# Fitting an antibody to a cysteine-rich repeat protein

How can an antibody complement a surface that mixes nonpolar side chains, exposed backbone and charges of both signs? The helices and loops of this site, on a cysteine-rich repeat protein from Paracoccaceae, pose that problem. All structures and outcomes here come from computational predictions of the interface, not from measurement.

Target sequence: MRRIFGLQGLALAAMLVAQATYARADMMTACSSEVARYCANVSEGRGRVSACLASYMGQLGAACRPEVQAVGKSRLTPSYVRKVFNPAFRLALPQVCTGPAAQYCPGMTPGEGRVFACLYAYSDRVGKTCSDAAQVALKQVQ

Starting antibody Fv: VH: QVQLVQSGGGVVQPGRSLKLSCLASGYIFLLFDQNWVKQRPGRGLEWIGRIRYFTDDTHYNQDFKDRFTISRDKSKNTLYLQMNSLRPEDTAVYYCARRVDDVLLDWGQGTLVTVSS VL: DIQMTQSPSTLSASVGDRVTITCKASENKDDDLSWYQQKPGKAPKLLIYGNSNLHTGVPSRFSGSGSGTDFTLTISSLQPDDFATYYCGQDDDYKYTFGQGTKVEVK

The predicted pose of the binder on its target:
Amino acid sequence: MRRIFGLQGLALAAMLVAQATYARADMMTACSSEVARYCANVSEGRGRVSACLASYMGQLGAACRPEVQAVGKSRLTPSYVRKVFNPAFRLALPQVCTGPAAQYCPGMTPGEGRVFACLYAYSDRVGKTCSDAAQVALKQVQ
Amino acid sequence: QVQLVQSGGGVVQPGRSLKLSCLASGYIFLLFDQNWVKQRPGRGLEWIGRIRYFTDDTHYNQDFKDRFTISRDKSKNTLYLQMNSLRPEDTAVYYCARRVDDVLLDWGQGTLVTVSS
Amino acid sequence: DIQMTQSPSTLSASVGDRVTITCKASENKDDDLSWYQQKPGKAPKLLIYGNSNLHTGVPSRFSGSGSGTDFTLTISSLQPDDFATYYCGQDDDYKYTFGQGTKVEVK
């Protein structure tokens, strides 16, 4: 439960509520160097920056990685997107996404799940055809 | 803890220019999109535009694109709204707001601009 | 080019009333919808994000619902502190759009 209401200790409740509400802000702070290095061109919103960071999970520092994982498990992340936060996840890349992946996700191997995290991070730019195909592919995997 | 303190408003004649300021504290300024919002007296909220974190790319409501410019000074933690060719309908309270995720979470106190002949 | 249409524009109500405000988007963008409260002379403050999640410190009498293009803010039992203007808002990647507002005033 991200909201705690009616608990004793207003100062404690305010701290818990602030952390739950600002989980995205906490991640940005802990990951400031990684955001600057890997994700500076990614648009804010809809969990795009956290998905970008997830596509670089193996390269995140010790302060950053736990915050990205926490965001991935939260209600702030759509259920079908949560799989891309697992670095072992694998899924075949839809053919319509090969161009956008080459453009926005250089150095990422097709078939790696991280490519889907990266494509989601650029969902405002990769075009509707690729974005829809990637979403369908993610939703069909259990 | 997060504060957005606004300044720079006042009364100006039509056709003149004015630059509004918004001083940010309590967070890392460059890490978040910053927004401007207009509210005419007795009217609703109207989004003007934003400046994006890190890249300083800007996006504008089409109605303001030709006369208003958003910028920031990272060394001063200050967001700016440059308003040119002011008209009587620009008379409004102007708010700055920090975006977190998909919401305008933290707001400044507002700055009144009055454009009258 | 998303338009957000709120209804009603003005609502007269008494303490204890159930109040319902609607917001309709001209397009389904699959975006999170937010609700804001604004009192005279004050900046807006966030009430609800992601269609239905209460922001920190917001009383439980406030609730949000809806998806796609149709969204609702409900106040289950209006209190004196709730007389204010309410706005829906939606972030559409490159712009933010507000509804025109709903003023809730004393009957």
């Amino acid at each position: 439960m991200r909201r705690i209401f009616g608990l004793q200790g207003l100062a404690l409740a305010a701290m818990l509520v602030a952390q739950a509400t600002y989980a995205r802000a906490d991640m940005m702070t802990a990951c400031s160097s990684e955001v600057a290095r890997y994700c500076a061109n990614v648009s804010e919103g809809r969990g795009r920056v956290s998905a970008c960071l997830a596509s670089y999970m193996g390269q995140l520092g010790a302060a950053c990685r736990p915050e990205v994982q926490a965001v991935g498990k939260s209600r702030l992340t759509p259920s079908y997107v949560r799989k891309v936060f697992n670095p072992a996840f694998r899924l075949a890349l839809p053919q319509v996404c090969t161009g956008p992946a080459a453009q926005y996700c250089p150095g990422m191997t097709p078939g790696e799940g991280r490519v889907f995290a990266c494509l989601y991070a650029y969902s405002d730019r990769v075009g509707k055809t690729c974005s829809d195909a990637a979403q369908v592919a993610l939703k069909q995997v259990q | 803890q997060v504060q957005l303190v606004q300044s720079g408003g006042g009364v100006v004649q039509p056709g003149r220019s004015l630059k509004l300021s918004c001083l940010a504290s309590g967070y890392i300024f460059l890490l978040f999109d910053q927004n401007w919002v207009k509210q005419r007296p007795g009217r609703g909220l109207e989004w003007i535009g934003r400046i994006r974190y890190f890249t300083d790319d800007t996006h504008y409501n089409q109605d303001f694109k030709d006369r208003f410019t958003i910028s920031r000074d990272k060394s001063k933690n200050t967001l700016y709204l440059q308003m040119n060719s002011l008209r009587p309908e620009d008379t409004a309270v102007y708010y700055c707001a920090r975006r977190v995720d998909d919401v305008l979470l933290d707001w400044g106190q507002g700055t009144l601009v009055t454009v009258s002949s | 080019d998303i338009q957000m249409t709120q209804s009603p524009s003005t609502l007269s109500a008494s303490v204890g009333d159930r109040v319902t405000i609607t917001c309709k988007a001209s397009e389904n963008k699959d975006d999170d919808l937010s609700w804001y409260q604004q009192k005279p002379g004050k900046a807006p403050k966030l009430l609800i994000y992601g269609n239905s999640n209460l922001h920190t410190g917001v009383p439980s009498r406030f609730s949000g619902s809806g998806s796609g293009t149709d969204f609702t803010l409900t106040i289950s039992s209006l209190q004196p502190d709730d007389f204010a203007t309410y706005y829906c808002g939606q972030d559409d990647d490159y712009k933010y759009t507000f509804g025109q507002g709903t003023k809730v005033e004393v009957k």

Antibody residues are marked VH (heavy) or VL (light), and numbering is sequential along each chain. Each variant is compared with the parent sequence, the best design up to that point.

## VH R52F and VL T56R

VH Arg52, in CDR-H2, hydrogen-bonds to the backbone of target Asn41 and lies near target Arg125. VL Thr56, in CDR-L2, grazes target Ala18. Is a variant with VH R52F and VL T56R predicted to improve on the parent sequence?

Result: No, it is a large step backward. No reliable binding arrangement emerges, and the effects of the two changes cannot be separated.

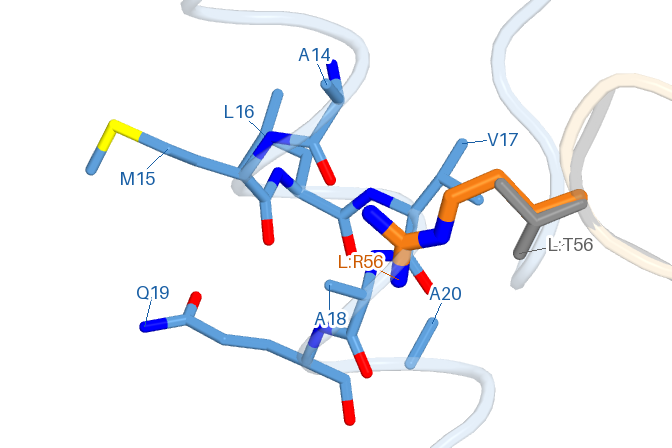
VL T56R, overlaid on the earlier design's pose near target Ala18, with the old side chain gray, the new one orange and target residues blue. Each close-up shows one of several predicted models, with close polar atoms joined by dashes; the text follows the consensus of the predictions, so the two can differ.

## VL D91E

VL Asp91, in CDR-L3, uses its backbone to hydrogen-bond to target Arg46. Is D91E expected to strengthen, weaken or preserve binding?

Result: It strengthens binding, by this estimate, and is carried forward. VL Glu91 keeps the hydrogen bond and adds a salt bridge to target Arg46, although VL Asp93 loses its bridge to target Arg48. The extra methylene probably brings the carboxylate within reach of its new partner.

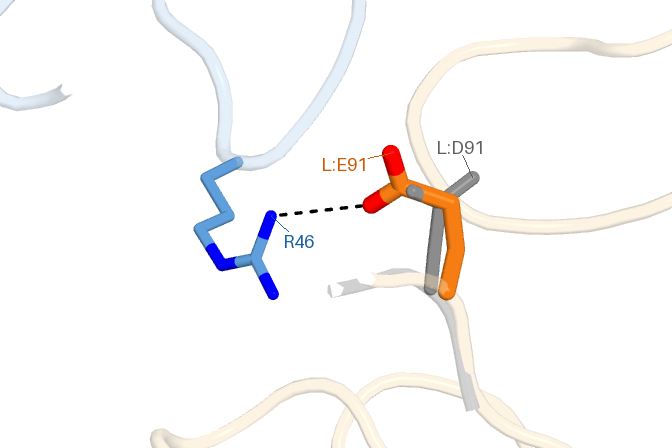
VL D91E beside target Arg46.

## VH Y53G

VH Tyr53, in CDR-H2, rests against target Met28 and hydrogen-bonds to the backbone of target Val42. How does Y53G affect the predicted favourability of binding?

Result: It goes down sharply. The variant has no dependable pose, plausibly because glycine removes both ring and hydroxyl while loosening the loop.

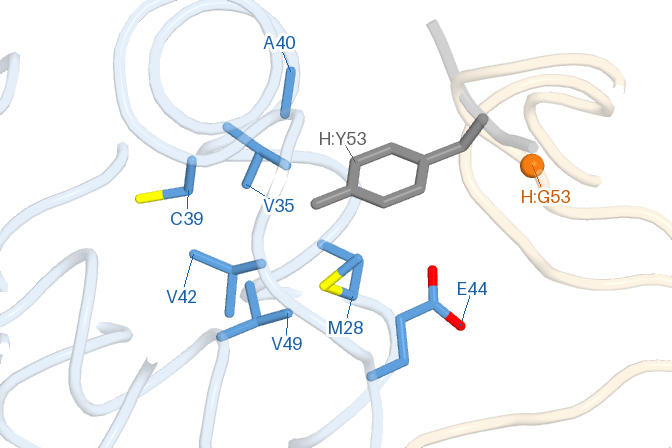
VH Y53G with target Met28, Val42 and Glu44.

## VH F32V

VH Phe32, in CDR-H1, lies against Ala25 and Met28 in a helical part of the target. Gain, loss or no change from F32V?

Result: A large predicted loss. The antibody can no longer be placed with confidence. Valine is also nonpolar, but is probably too short to cover the same surface.

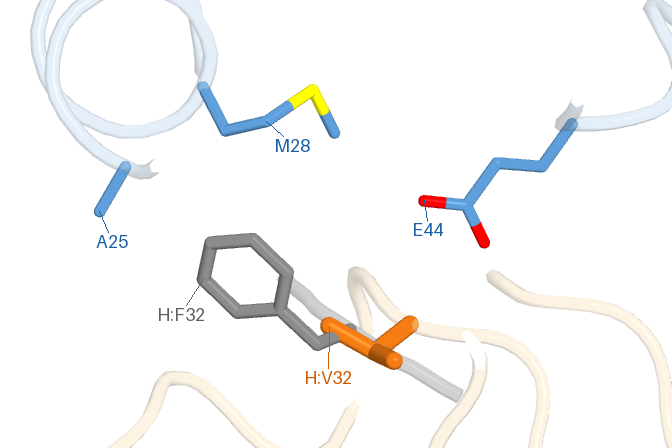
VH F32V with target Ala25, Met28 and Glu44.

## VH Y53F

Y53F removes only the hydroxyl of VH Tyr53, which contacts target Met28 and bonds to the target Val42 backbone. Is this variant predicted to be an improvement?

Result: No, it falls far behind. VH Phe53 touches target Met28 and Glu44, but the hydrogen bond is gone, and VH Leu105 loses contact with target Thr21. The ring alone appears insufficient, which suggests that the hydroxyl anchors the target loop.

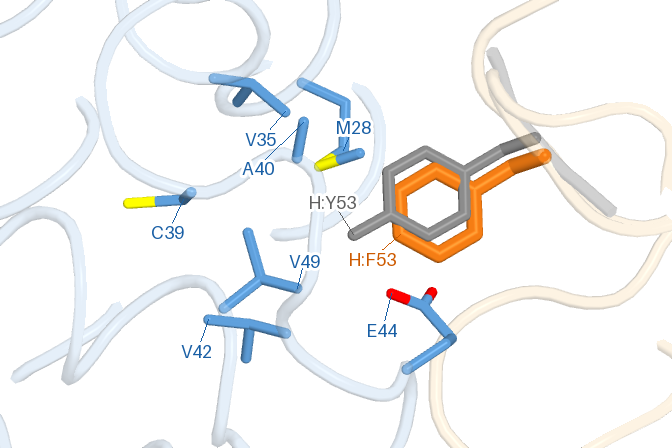
VH Y53F among target Met28, Val42 and Glu44.

## VL D32Y

VL Asp32, in CDR-L1, lies against target Arg46 and forms a salt bridge with it. Is D32Y estimated to strengthen, weaken or preserve binding?

Result: It strengthens predicted binding and joins the parent sequence. VL Tyr32 keeps the contact without the salt bridge, and VL Asp30 now also presses against target Arg46. With other carboxylates nearby, this arginine may profit more from a broad aromatic face than from another charge.

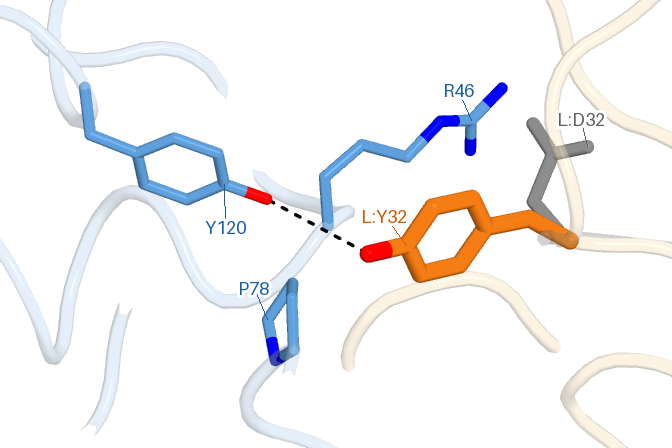
VL D32Y with target Arg46, Pro78 and Tyr120.

## VH F54I

VH Phe54, in CDR-H2, covers Val35 and Ala36 on a target helix. What does F54I do to the computed favourability of binding?

Result: It is essentially unaffected, so the parent sequence stays. VH Ile54 meets target Ala36 and Ala40, suggesting that this patch accepts nonpolar side chains of different shapes.

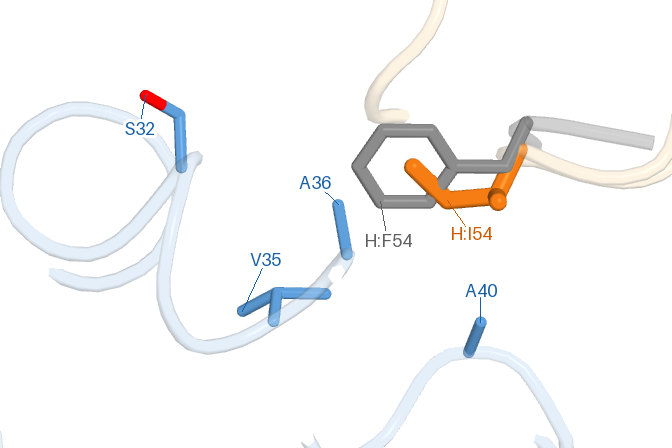
VH F54I with target Val35, Ala36 and Ala40.

## VH F54Y and VL E91Y

VH Phe54 touches target Val35 and Ala36, while VL Glu91 holds target Arg46 by a salt bridge and a backbone hydrogen bond. Gain, loss or no change from placing tyrosine at both positions?

Result: A predicted loss. VH Tyr54 contacts target Ala36 and Ala40, but VL Tyr91 finds no steady partner. Target Arg46 also loses its salt bridge with VH Asp102. A poorer hold on that arginine is a plausible cause, though neither change is tested alone.

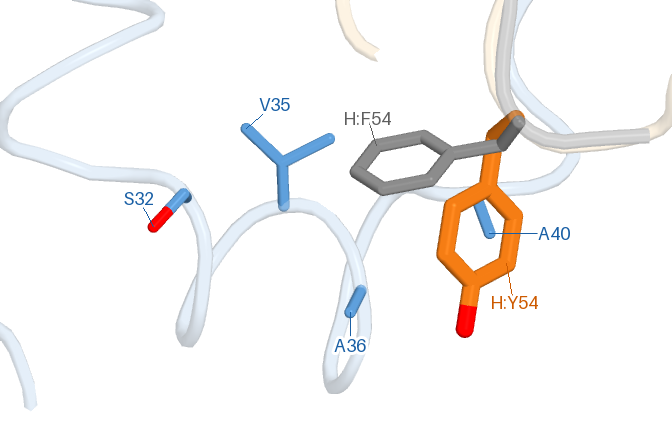
VH F54Y near target Val35, Ala36 and Ala40.

## VH R52E

In the current parent sequence, VH Arg52 hydrogen-bonds to the backbone of target Ala40 and Val42, close to the positive charge of target Arg125. Is the charge reversal R52E predicted to be an improvement?

Result: No, it is a major setback. VH Glu52 only brushes target Ser43 and Arg125. A carboxylate cannot donate hydrogen bonds to backbone carbonyls, and that loss probably outweighs any relief of repulsion.

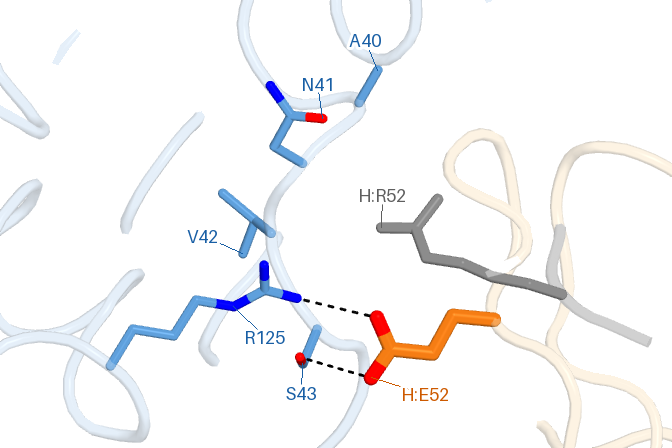
VH R52E with target Ala40, Val42, Ser43 and Arg125.

## VH Y53Q and VL E91D

VH Tyr53 engages target Met28 and the target Val42 backbone, and VL Glu91 pairs with target Arg46. Are VH Y53Q and VL E91D together expected to strengthen, weaken or preserve binding?

Result: They weaken it, by this estimate. Both positions keep their hydrogen bonds, but VH Gln53 loses the packing against target Met28, and VL Asp91 loses the salt bridge. The earlier comparison at VL position 91 suggests that the reversion contributes, while glutamine's share is uncertain.

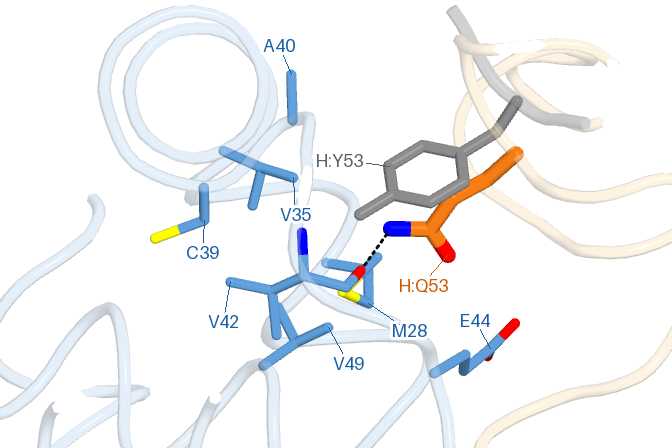
VH Y53Q with target Met28, Val42 and Glu44.

## VL D30N

VL Asp30, in CDR-L1, sits against target Arg46 and forms a salt bridge with it. How does D30N affect the modelled favourability of binding?

Result: It goes down. VL Asn30 keeps the contact but loses the bridge. Because the two side chains are similar in size, the missing charge is the likely reason.

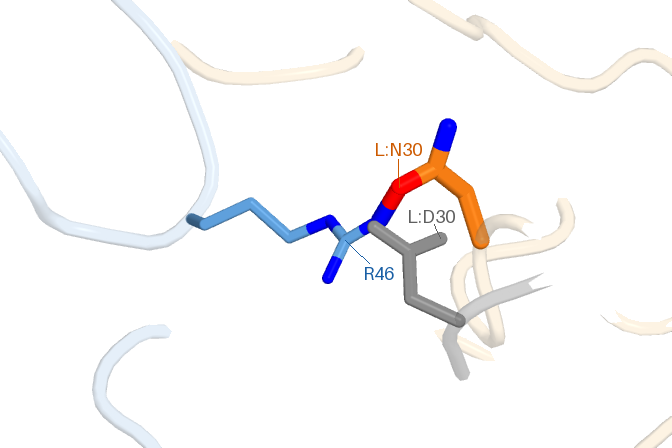
VL D30N beside target Arg46.

## VH R52L

R52L puts a nonpolar side chain where VH Arg52 bonds to the backbone of target Ala40 and Val42. Gain, loss or no change?

Result: A large predicted loss. No trustworthy pose is found. Like the phenylalanine and glutamate tried here, leucine offers no side-chain hydrogen-bond donor, which this target loop seems to need.

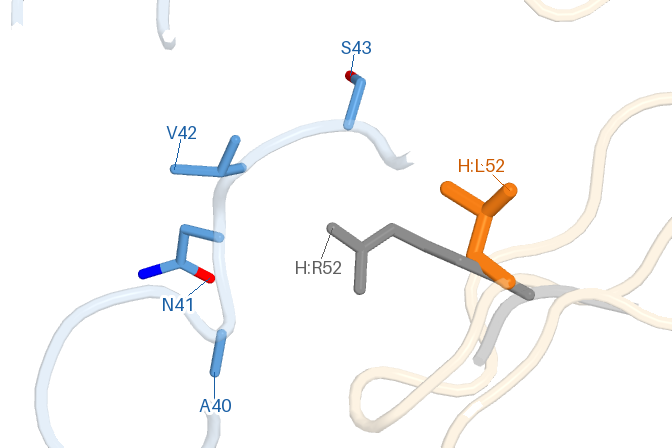
VH R52L with target Ala40, Asn41, Val42 and Ser43.

## VH D101P and VL N53Y

VH Asp101, in CDR-H3, forms a salt bridge with target Arg24, touches target Gly45 and hydrogen-bonds to the backbone of target Arg46 and Gly47. Its own backbone bonds to target Glu44, despite their like charges. VL Asn53, in CDR-L2, lies against target Arg75 and hydrogen-bonds to it. Are VH D101P and VL N53Y together predicted to improve binding?

Result: No, the variant is far worse. It has no reliable pose to inspect. Proline lacks both the carboxylate and the backbone NH, so it could dismantle this network, but the VL change may also contribute.

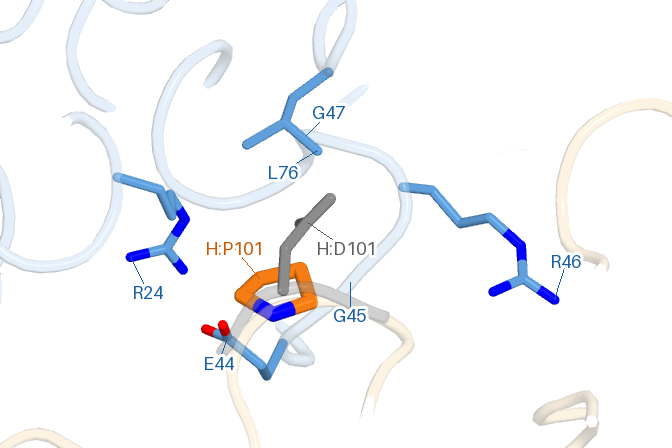
VH D101P, overlaid on the earlier design's pose, with target Arg24, Glu44, Gly45, Arg46 and Gly47.

## VH F54L and VH D102T

VH Phe54 contacts target Val35 and Ala36. VH Asp102, in CDR-H3, lies against target Gly45 and Arg46, making a salt bridge with that arginine and a hydrogen bond to its backbone. Are F54L and D102T expected to strengthen, weaken or preserve binding?

Result: They strengthen it, by this estimate, and both are kept. VH Leu54 contacts target Ala40, while VH Thr102 retains the packing without either polar bond. VL Tyr32 gains a hydrogen bond to the backbone of target Leu76. These contacts do not clearly explain the gain, and neither change can take sole credit.

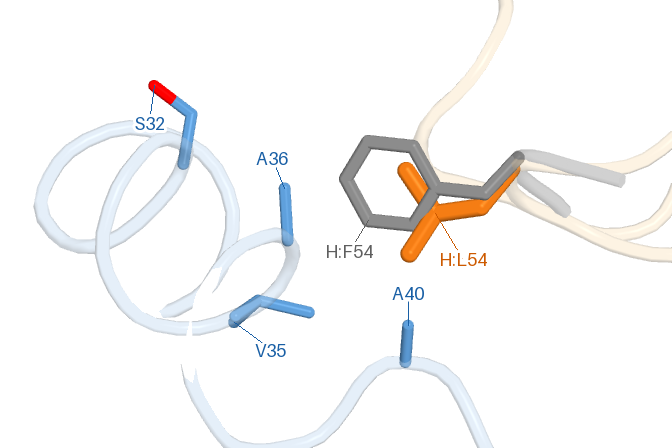
VH F54L with target Val35, Ala36 and Ala40.

## The resulting design

The best design carries VH F54L, VH D102T, VL D32Y and VL D91E. It is predicted to be far better than the start, with a confidently modelled interface.

Final sequence: VH: QVQLVQSGGGVVQPGRSLKLSCLASGYIFLLFDQNWVKQRPGRGLEWIGRIRYLTDDTHYNQDFKDRFTISRDKSKNTLYLQMNSLRPEDTAVYYCARRVDTVLLDWGQGTLVTVSS VL: DIQMTQSPSTLSASVGDRVTITCKASENKDDYLSWYQQKPGKAPKLLIYGNSNLHTGVPSRFSGSGSGTDFTLTISSLQPDDFATYYCGQEDDYKYTFGQGTKVEVK

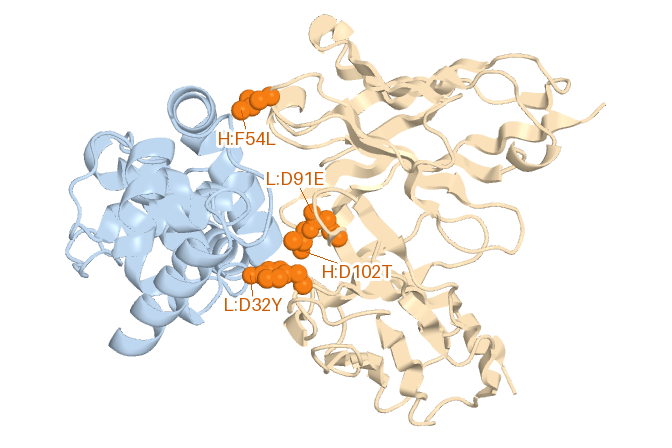
The whole final complex, with the target pale blue, the antibody pale orange and side chains that differ from the start as orange spheres.

## What this target wants from a binder

The predictions favour hydrogen-bond donors facing the target backbone at Ala40 and Val42, supplied by VH Arg52 and VH Tyr53. They also favour an aromatic ring, VH Phe32, over target Ala25 and Met28. VH position 54 is more tolerant: isoleucine matches phenylalanine, and leucine does well alongside VH Thr102.

Around target Arg46, the preferred arrangement mixes charge and packing, with carboxylates at VL Asp30 and VL Glu91 and a ring at VL Tyr32. VH Asp101 and VL Asn53 appear worth keeping, though they are only tested together.

The predictions argue against shrinking VH Phe32, removing the donors at VH positions 52 and 53, neutralising VL Asp30 or shortening VL Glu91. They also caution against judging by charge alone, since some salt bridges here are dispensable, and a well-bonded residue can be worth keeping beside a like charge.